# A nanobody against the potassium binding protein Kbp

A glycine set within a helix is the most distinctive residue of this site on the bacterial potassium binding protein Kbp. Having no side chain, it leaves room beside its nonpolar neighbours, near a strand whose backbone is available for hydrogen bonding. The binder is a 124-residue nanobody (VHH). All structures and effects on binding described here come from computational prediction, and none has been measured in the laboratory.

Target sequence: MKGLGLSIDGLSVSYNSQTDLATVRGQVQSQADKEKIVLAIGNVDHVAQVDDQMTVATPEPESKFYTVKSGDNLSKISKEYYGDPNQYNKIFEANRPLLKNADDIFPGQVLRIPA

Starting nanobody: QVQLVESGGGSVQAGGSLRLSCAASGSTYSINSMAWFRQAPGKGREGVAVIGVRTYYADAVKGRFTISQDNAKNTLYLQMNSLKPEDTAMYYCAASRLLFFKSLKILESQVNYWGQGTQVTVSS

Backbone model:
Amino acid sequence: MKGLGLSIDGLSVSYNSQTDLATVRGQVQSQADKEKIVLAIGNVDHVAQVDDQMTVATPEPESKFYTVKSGDNLSKISKEYYGDPNQYNKIFEANRPLLKNADDIFPGQVLRIPA
Amino acid sequence: QVQLVESGGGSVQAGGSLRLSCAASGSTYSINSMAWFRQAPGKGREGVAVIGVRTYYADAVKGRFTISQDNAKNTLYLQMNSLKPEDTAMYYCAASRLLFFKSLKILESQVNYWGQGTQVTVSS
Repeated sequence: MKGLGLSIDGLSVSYNSQTDLATVRGQVQSQADKEKIVLAIGNVDHVAQVDDQMTVATPEPESKFYTVKSGDNLSKISKEYYGDPNQYNKIFEANRPLLKNADDIFPGQVLRIPA
Repeated sequence: QVQLVESGGGSVQAGGSLRLSCAASGSTYSINSMAWFRQAPGKGREGVAVIGVRTYYADAVKGRFTISQDNAKNTLYLQMNSLKPEDTAMYYCAASRLLFFKSLKILESQVNYWGQGTQVTVSS
């Protein structure tokens, strides 16, 4: 379990080193928490794929996922997804605590883009 | 239970374009990636493009094909430009529960749901 500061009871994570597949099971309280946990696991160096078997106590709309490219910043991503570069903070807040600063994104990093 | 239905196939001359569509219905909440596969006569089924967390294309189609998905997540598309006779195949829509983070390959065994296929024929 990664130390990302999320308090999640009843979760189990298994990892298959032959397929680089992480499987996560259990119940989380919100869709946002589910997505944050999946991103945290998927960003671990050896994890190539995630089998997300978690359930959500309160169903909510899913976010889109975006892989950061060289030259990206949150404002450019915000313009692409929302048509407005000034909504970048919505993306930043959706990816806390994985992102500490809005400027600290790196190529290959996967972010969730809330509706 | 997810159902996938492809459309948009047909015959076209080399250099032409086609746009394939795949309509997804049913319990689509568990779908985390979608892909196009193709199978030419007498050959194995091969991955063409995948969209999900990452987008990946087979080398043979890079720069010519574009995979996309509408925001409602009900329809997957494959825009096929500069078509060649070797693109002739049955094209299949595929869906998977797996989230692909660092692997751009999609294995046939990782597909949970398949469409029935749509034929694309490219004549010289």

Numbering is sequential along each chain and follows no antibody scheme. Initially, the nanobody's CDR3 loop runs along target A48 to D51 and reaches the helix bearing the glycine, G42, while CDR2 meets target F65, T67 and V110. Each step mutates the current lead, the best design up to that point, and is compared with it.

## CDR2 and the patch around target F65

Step 1 makes V53→Y in CDR2, and predicted binding moves downward. The valine rests against target F65 and V110, with a backbone hydrogen bond to T67. The tyrosine variant cannot be placed reliably, so its contacts are unknown. Its polar hydroxyl may be a poor match for this nonpolar patch.

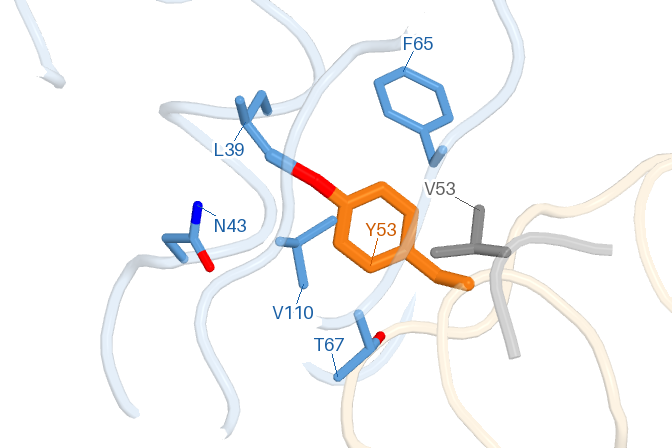
V53→Y near target F65, T67 and V110, with the old side chain in gray, the new one in orange and target residues in blue. Only one of the repeated predictions is pictured each time, with dashes for its possible hydrogen bonds; the text goes by what most predictions agree on, which may be fewer bonds.

Following R54→W in step 2, also in CDR2, the target is expected to be bound less well than by the starting design. The arginine only grazes target T67, and the variant has no dependable docking geometry. A broad, rigid indole may be hard to accommodate where a flexible chain can bend away.

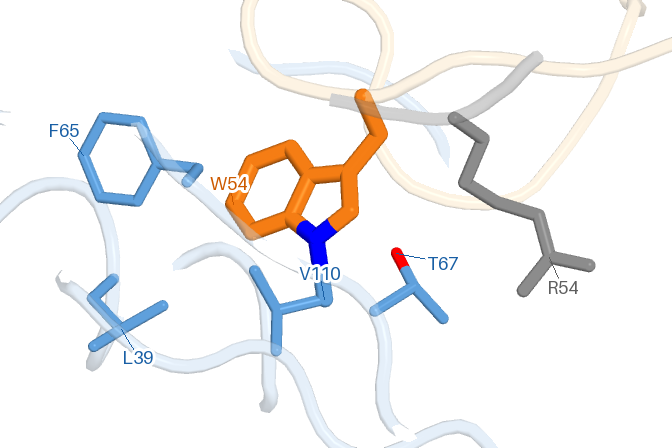
R54→W beside target F65, T67 and V110.

## CDR3 between the helix and the strand

With F101→A in CDR3, step 3, the nanobody is predicted to bind less strongly. The phenylalanine lies against target V38, L39, G42 and V50, while its backbone bonds to that of A48. The alanine variant yields no trustworthy complex, plausibly because a methyl group leaves this hydrophobic hollow largely empty.

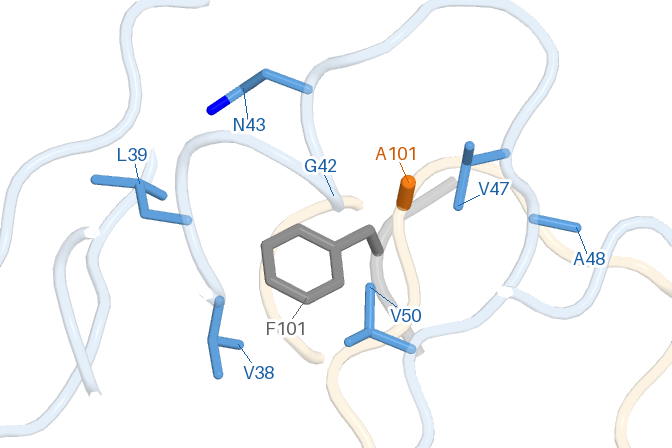
F101→A among target V38, L39, G42 and V50.

Swapping in L99→Y, in step 4, gives a stronger predicted binder. The CDR3 leucine contacts target V38, V50 and F65. Tyrosine keeps V38 and the backbone hydrogen bond to V50, and trades the other packing for contact with D52. Binder L98 also gains contact with target L21 and Q49. A ring with a polar tip probably suits this boundary between nonpolar and acidic surface. This variant becomes the current lead.

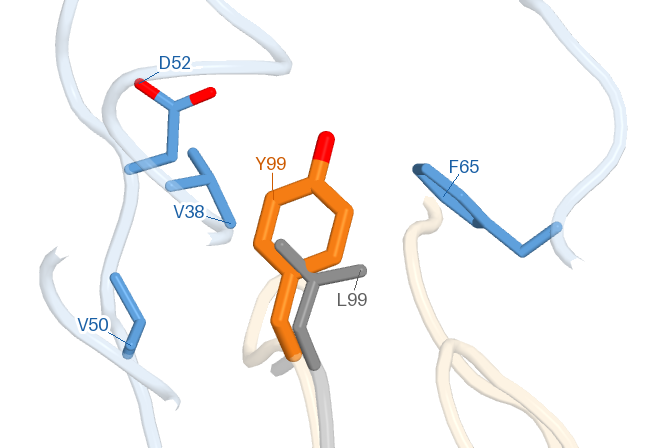
L99→Y with target V38, V50, D52 and F65.

Benchmarked against the current lead, step 5, Y99→F/F101→Y, ranks far lower for predicted binding. In effect a hydroxyl moves from the ring beside target D52 to the ring against the helix, and the model finds no convincing arrangement. Burying that group could be costly, as could removing it from position 99, but the two effects cannot be separated.

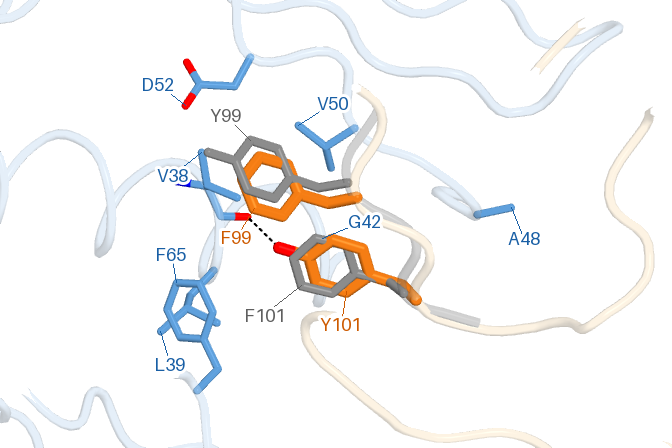
Y99→F/F101→Y near target V38, L39, G42 and D52.

Where F101→D is made, in step 6, modelled affinity falls steeply. No reliable complex emerges. Aspartate gives up the ring's contact with the target helix and would have to shed water to put its charge among nonpolar groups, a likely further penalty.

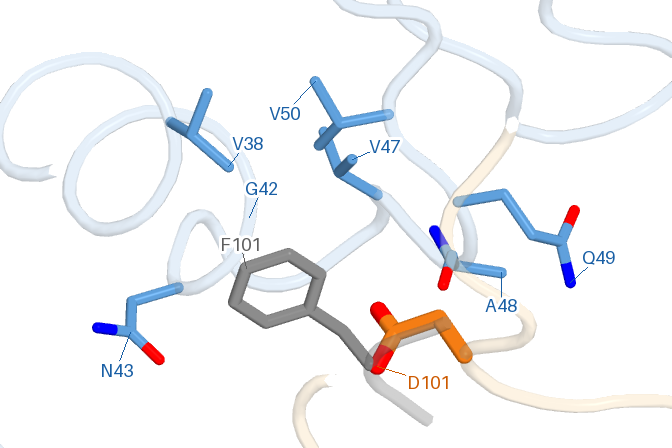
F101→D, with the variant laid onto the earlier design's pose, near target V38, G42 and V50.

In step 7, F101→G moves binding sharply downward, according to the model. The variant's position on the target is unresolved. Glycine offers nothing to target V38, L39 or V50, and its flexibility may also loosen the backbone pairing with A48.

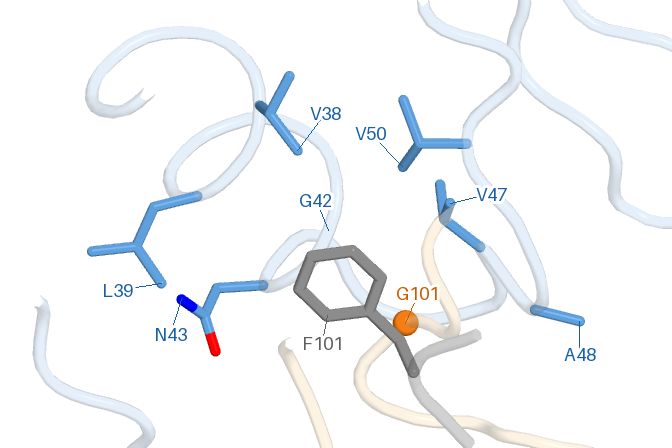
F101→G facing target V38, L39, G42 and V50.

After F101→S in step 8, the target is expected to be bound far more weakly than by the current lead. Again the complex is poorly defined. Serine is small and polar, and like alanine, aspartate and glycine it presumably fails to fill the hollow at target G42. The lead keeps F101.

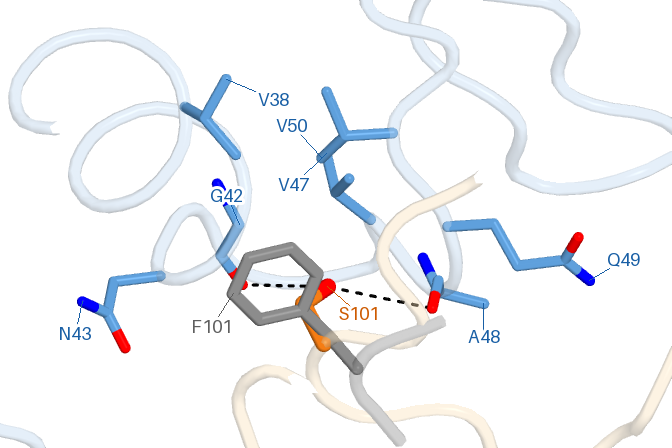
F101→S beside target V38, G42, A48 and V50.

## CDR3 from target D20 to D52

Given S103→R in step 9, the nanobody is predicted to bind more strongly. The CDR3 serine merely brushes target Q49, whereas arginine forms a salt bridge with D20 and lies against A48. Binder K105 gains its own salt bridge to target D20 and a backbone hydrogen bond to Q49. A long cationic side chain appears to reach an acidic partner that serine cannot, and may help settle the adjoining loop. R103 is carried forward with Y99.

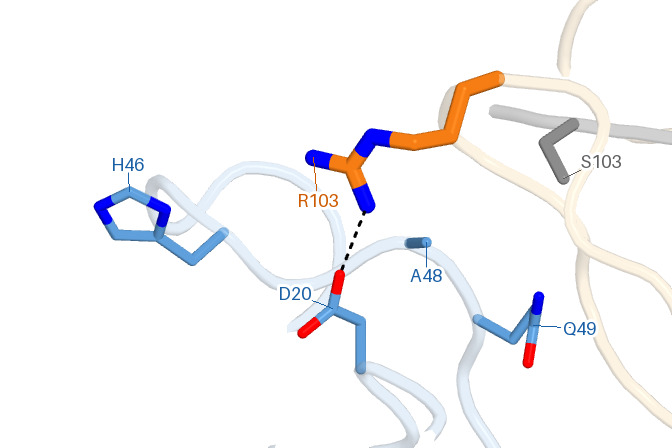
S103→R near target D20, H46, A48 and Q49.

Swapping in Y99→L, in step 10, leaves a much weaker predicted binder. In the current lead the tyrosine touches target V38, D52 and F65. The restored leucine holds on to F65 and the backbone bond with V50, but loses V38 and D52. Together with step 4, this suggests that tyrosine spans the surface better, with or without R103.

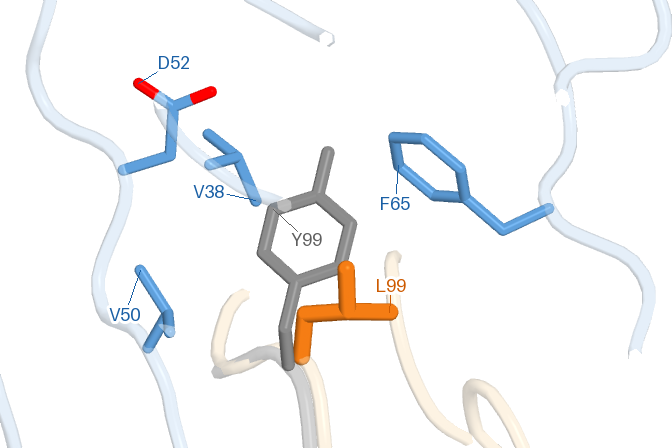
Y99→L with target V38, V50, D52 and F65.

Against the current lead, the Y99→P variant of step 11 ranks far lower in predicted binding. It cannot be docked with any certainty. Proline removes the aromatic ring, lacks an amide hydrogen and constrains the chain, so it probably disturbs the backbone pairing with target V50 as well as the packing.

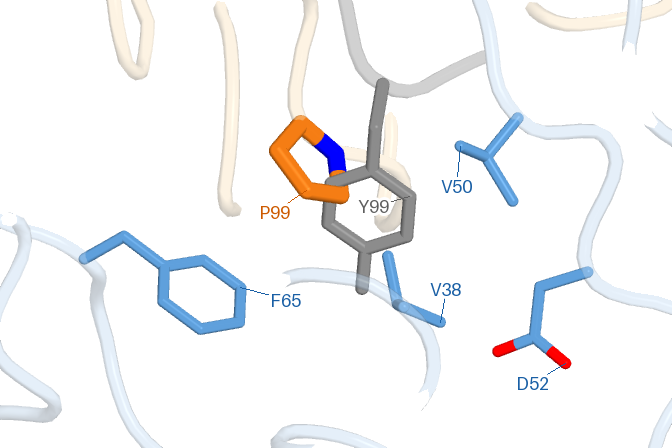
Y99→P beside target V38, V50 and D52.

Where L98→I/Y99→N/F100→I is made in CDR3, in step 12, computed affinity slips. I98 retains the leucine's contacts with target L21, Q49 and D51, and I100 stays against Q49. N99 touches target V38 and V50 and hydrogen bonds to the V50 backbone, but loses D52 and F65. Elsewhere, binder Y29 comes to rest on target E62. Loss of the ring at 99 is a plausible cause, though no mutation is isolated here.

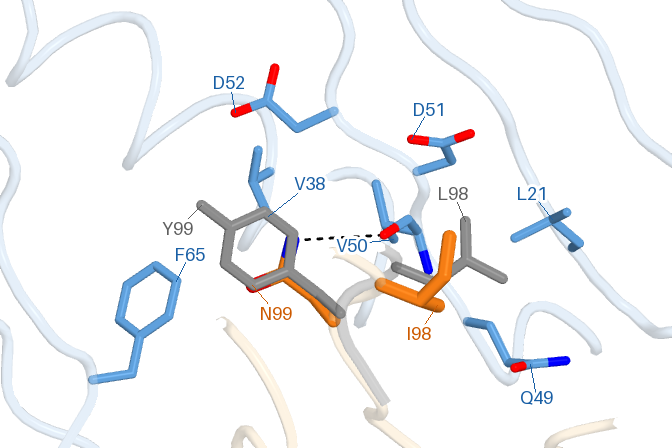
L98→I and Y99→N with target L21, V38, Q49, V50, D51 and D52.

## The rim and the core

Step 13 introduces Y29→K/I31→H/L107→K, and modelled binding moves upward. In CDR1, position 29 only skims target E62 before and after, and position 31 has no lasting contact in either form. In CDR3, K107 loses the leucine's faint touch on target T19. The contacts do not explain the gain, although added positive charge might complement the target's acidic surface. All three mutations enter the current lead.

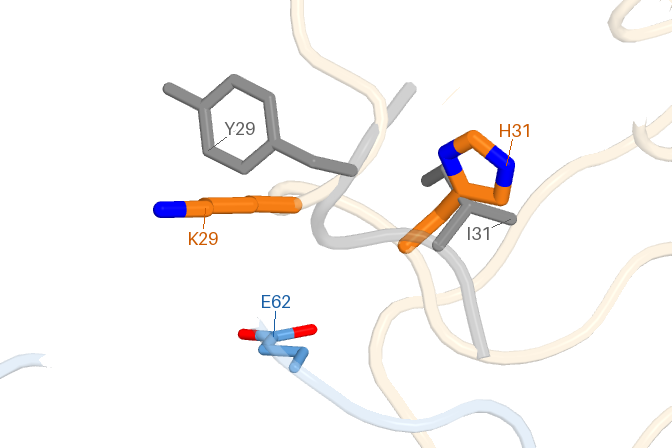
Y29→K and I31→H, shown with target E62.

Following Q110→N in step 14, the target is predicted to be bound less well than by the current lead. This CDR3 glutamine hydrogen bonds to target Q49 in the starting design, but by now makes only glancing contact, as does the asparagine. The side chain is one methylene shorter, yet the contacts reveal no reason for the decline.

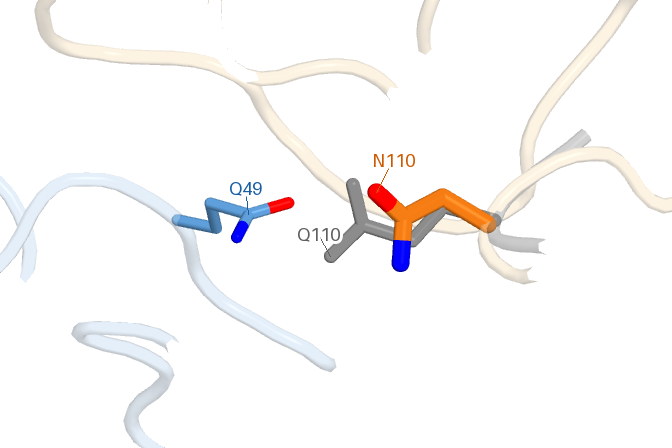
Binder Q110→N beside target Q49.

With V53→F/F100→I in step 15, the nanobody is expected to bind more strongly. F53 in CDR2 keeps the valine's contacts with target F65 and V110 and the backbone bond to T67, and I100 in CDR3 still meets Q49. Binder K107 gains contact with target T19, while binder R54 loses a hydrogen bond to the G108 backbone and Y99 leaves F65.

A phenyl ring may cover the nonpolar patch more fully than valine, without the hydroxyl introduced in step 1. Neither mutation is tested alone, however, so the credit belongs to the pair, and both are carried forward.

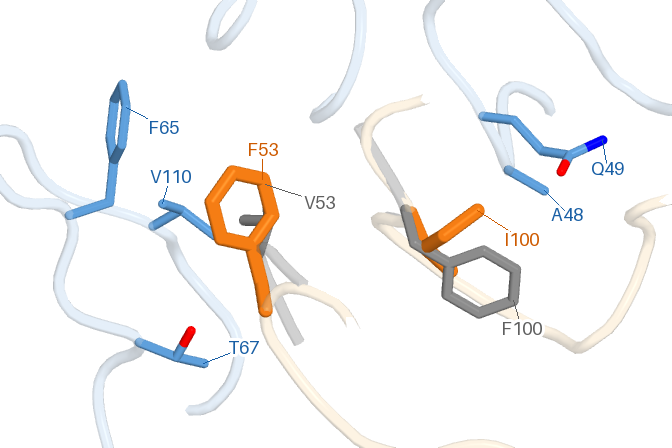
V53→F/F100→I with target Q49, F65, T67 and V110.

Swapping in R97→K, in step 16, leaves a roughly equal predicted binder. The CDR3 arginine is only just within reach of target D51, and lysine makes no persistent contact. The charge is conserved and little seems to be lost. The current lead is retained.

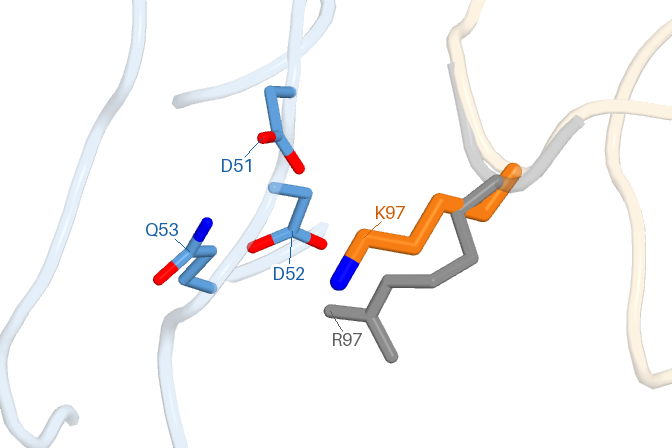
R97→K near target D51, D52 and Q53.

Benchmarked against the current lead, step 17, R54→L/S96→T/Q110→N, ranks about equally for predicted binding. In CDR2, L54 rests on target T67 as the arginine does. In CDR3, position 96 stays clear of the target, and N110 exchanges the glutamine's packing against target T19 for light touches on T19, L21 and Q49. The cost seen in step 14 may be offset here or may depend on the background. None of these mutations is kept.

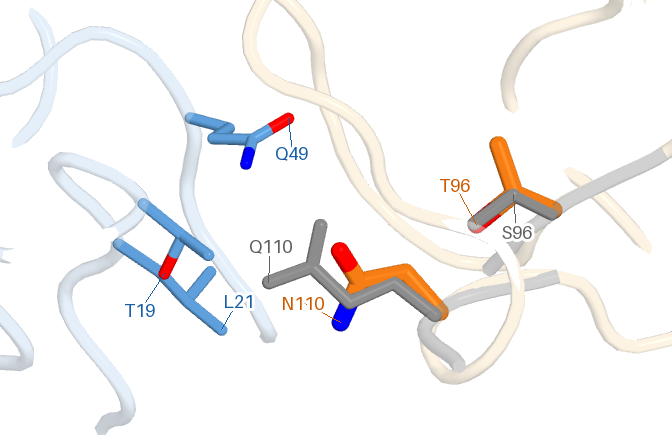
Binder S96→T and Q110→N, shown with target T19, L21 and Q49.

Where F101→L is made, in step 18, predicted affinity drops steeply. Leucine preserves contact with target G42 and V50 and the backbone bond to A48, but loses V38, L39 and V110. Nearby, binder L98, K102 and R103 lose interactions with target Q49, D45 and H46, respectively. New contacts from binder F53 to target L39 and from K102 to V47 evidently do not compensate. Hydrophobicity alone seems insufficient without the reach and flat shape of the ring.

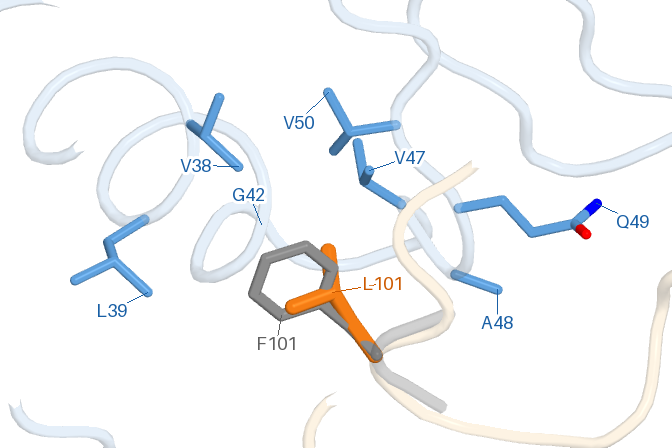
F101→L among target V38, L39, G42 and V50.

## The complete interface

The best design is that of step 15, which carries Y29→K/I31→H/V53→F/L99→Y/F100→I/S103→R/L107→K. Its predicted binding is far better than that of the starting nanobody, and its interface is modelled with confidence.

Final nanobody: QVQLVESGGGSVQAGGSLRLSCAASGSTKSHNSMAWFRQAPGKGREGVAVIGFRTYYADAVKGRFTISQDNAKNTLYLQMNSLKPEDTAMYYCAASRLYIFKRLKIKESQVNYWGQGTQVTVSS

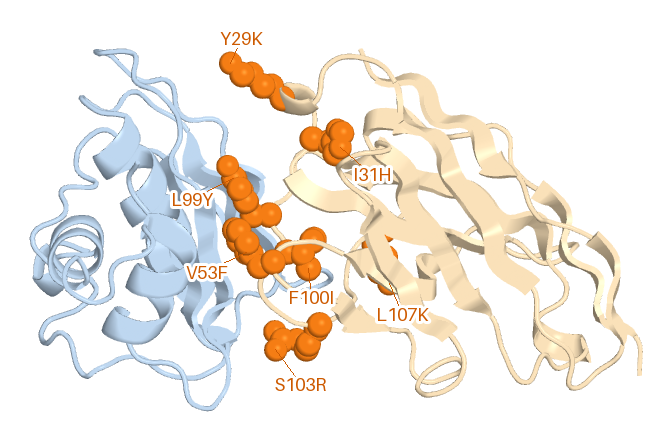
The whole final complex, with the target in pale blue, the binder in pale orange and side chains that differ from the start as orange spheres.

The predictions favor a CDR3 that pairs its backbone with target A48 and V50 and presents two aromatic side chains. Binder position 101 calls for phenylalanine in the hollow formed by target V38, L39, G42, V50 and V110. Position 99 does best with tyrosine, reaching from target V38 to D52.

Basic residues suit the adjoining surface. Binder R103 and K105 pair with target D20, and K102, which no step varies, hydrogen bonds to the target backbone at G42, V44 and V47. Nonpolar side chains complete the interface, with binder L98 against target L21, Q49 and D51, and F53 against F65 and V110. Support for F53 comes only in combination with I100, and the mutations at 29, 31 and 107 are likewise favored only as a group.

The model argues against small, polar, charged or aliphatic replacements at binder position 101, leucine or proline at 99, tyrosine at 53 and tryptophan at 54. Lysine at 97 appears tolerated, while glutamine remains the safer choice at binder position 110.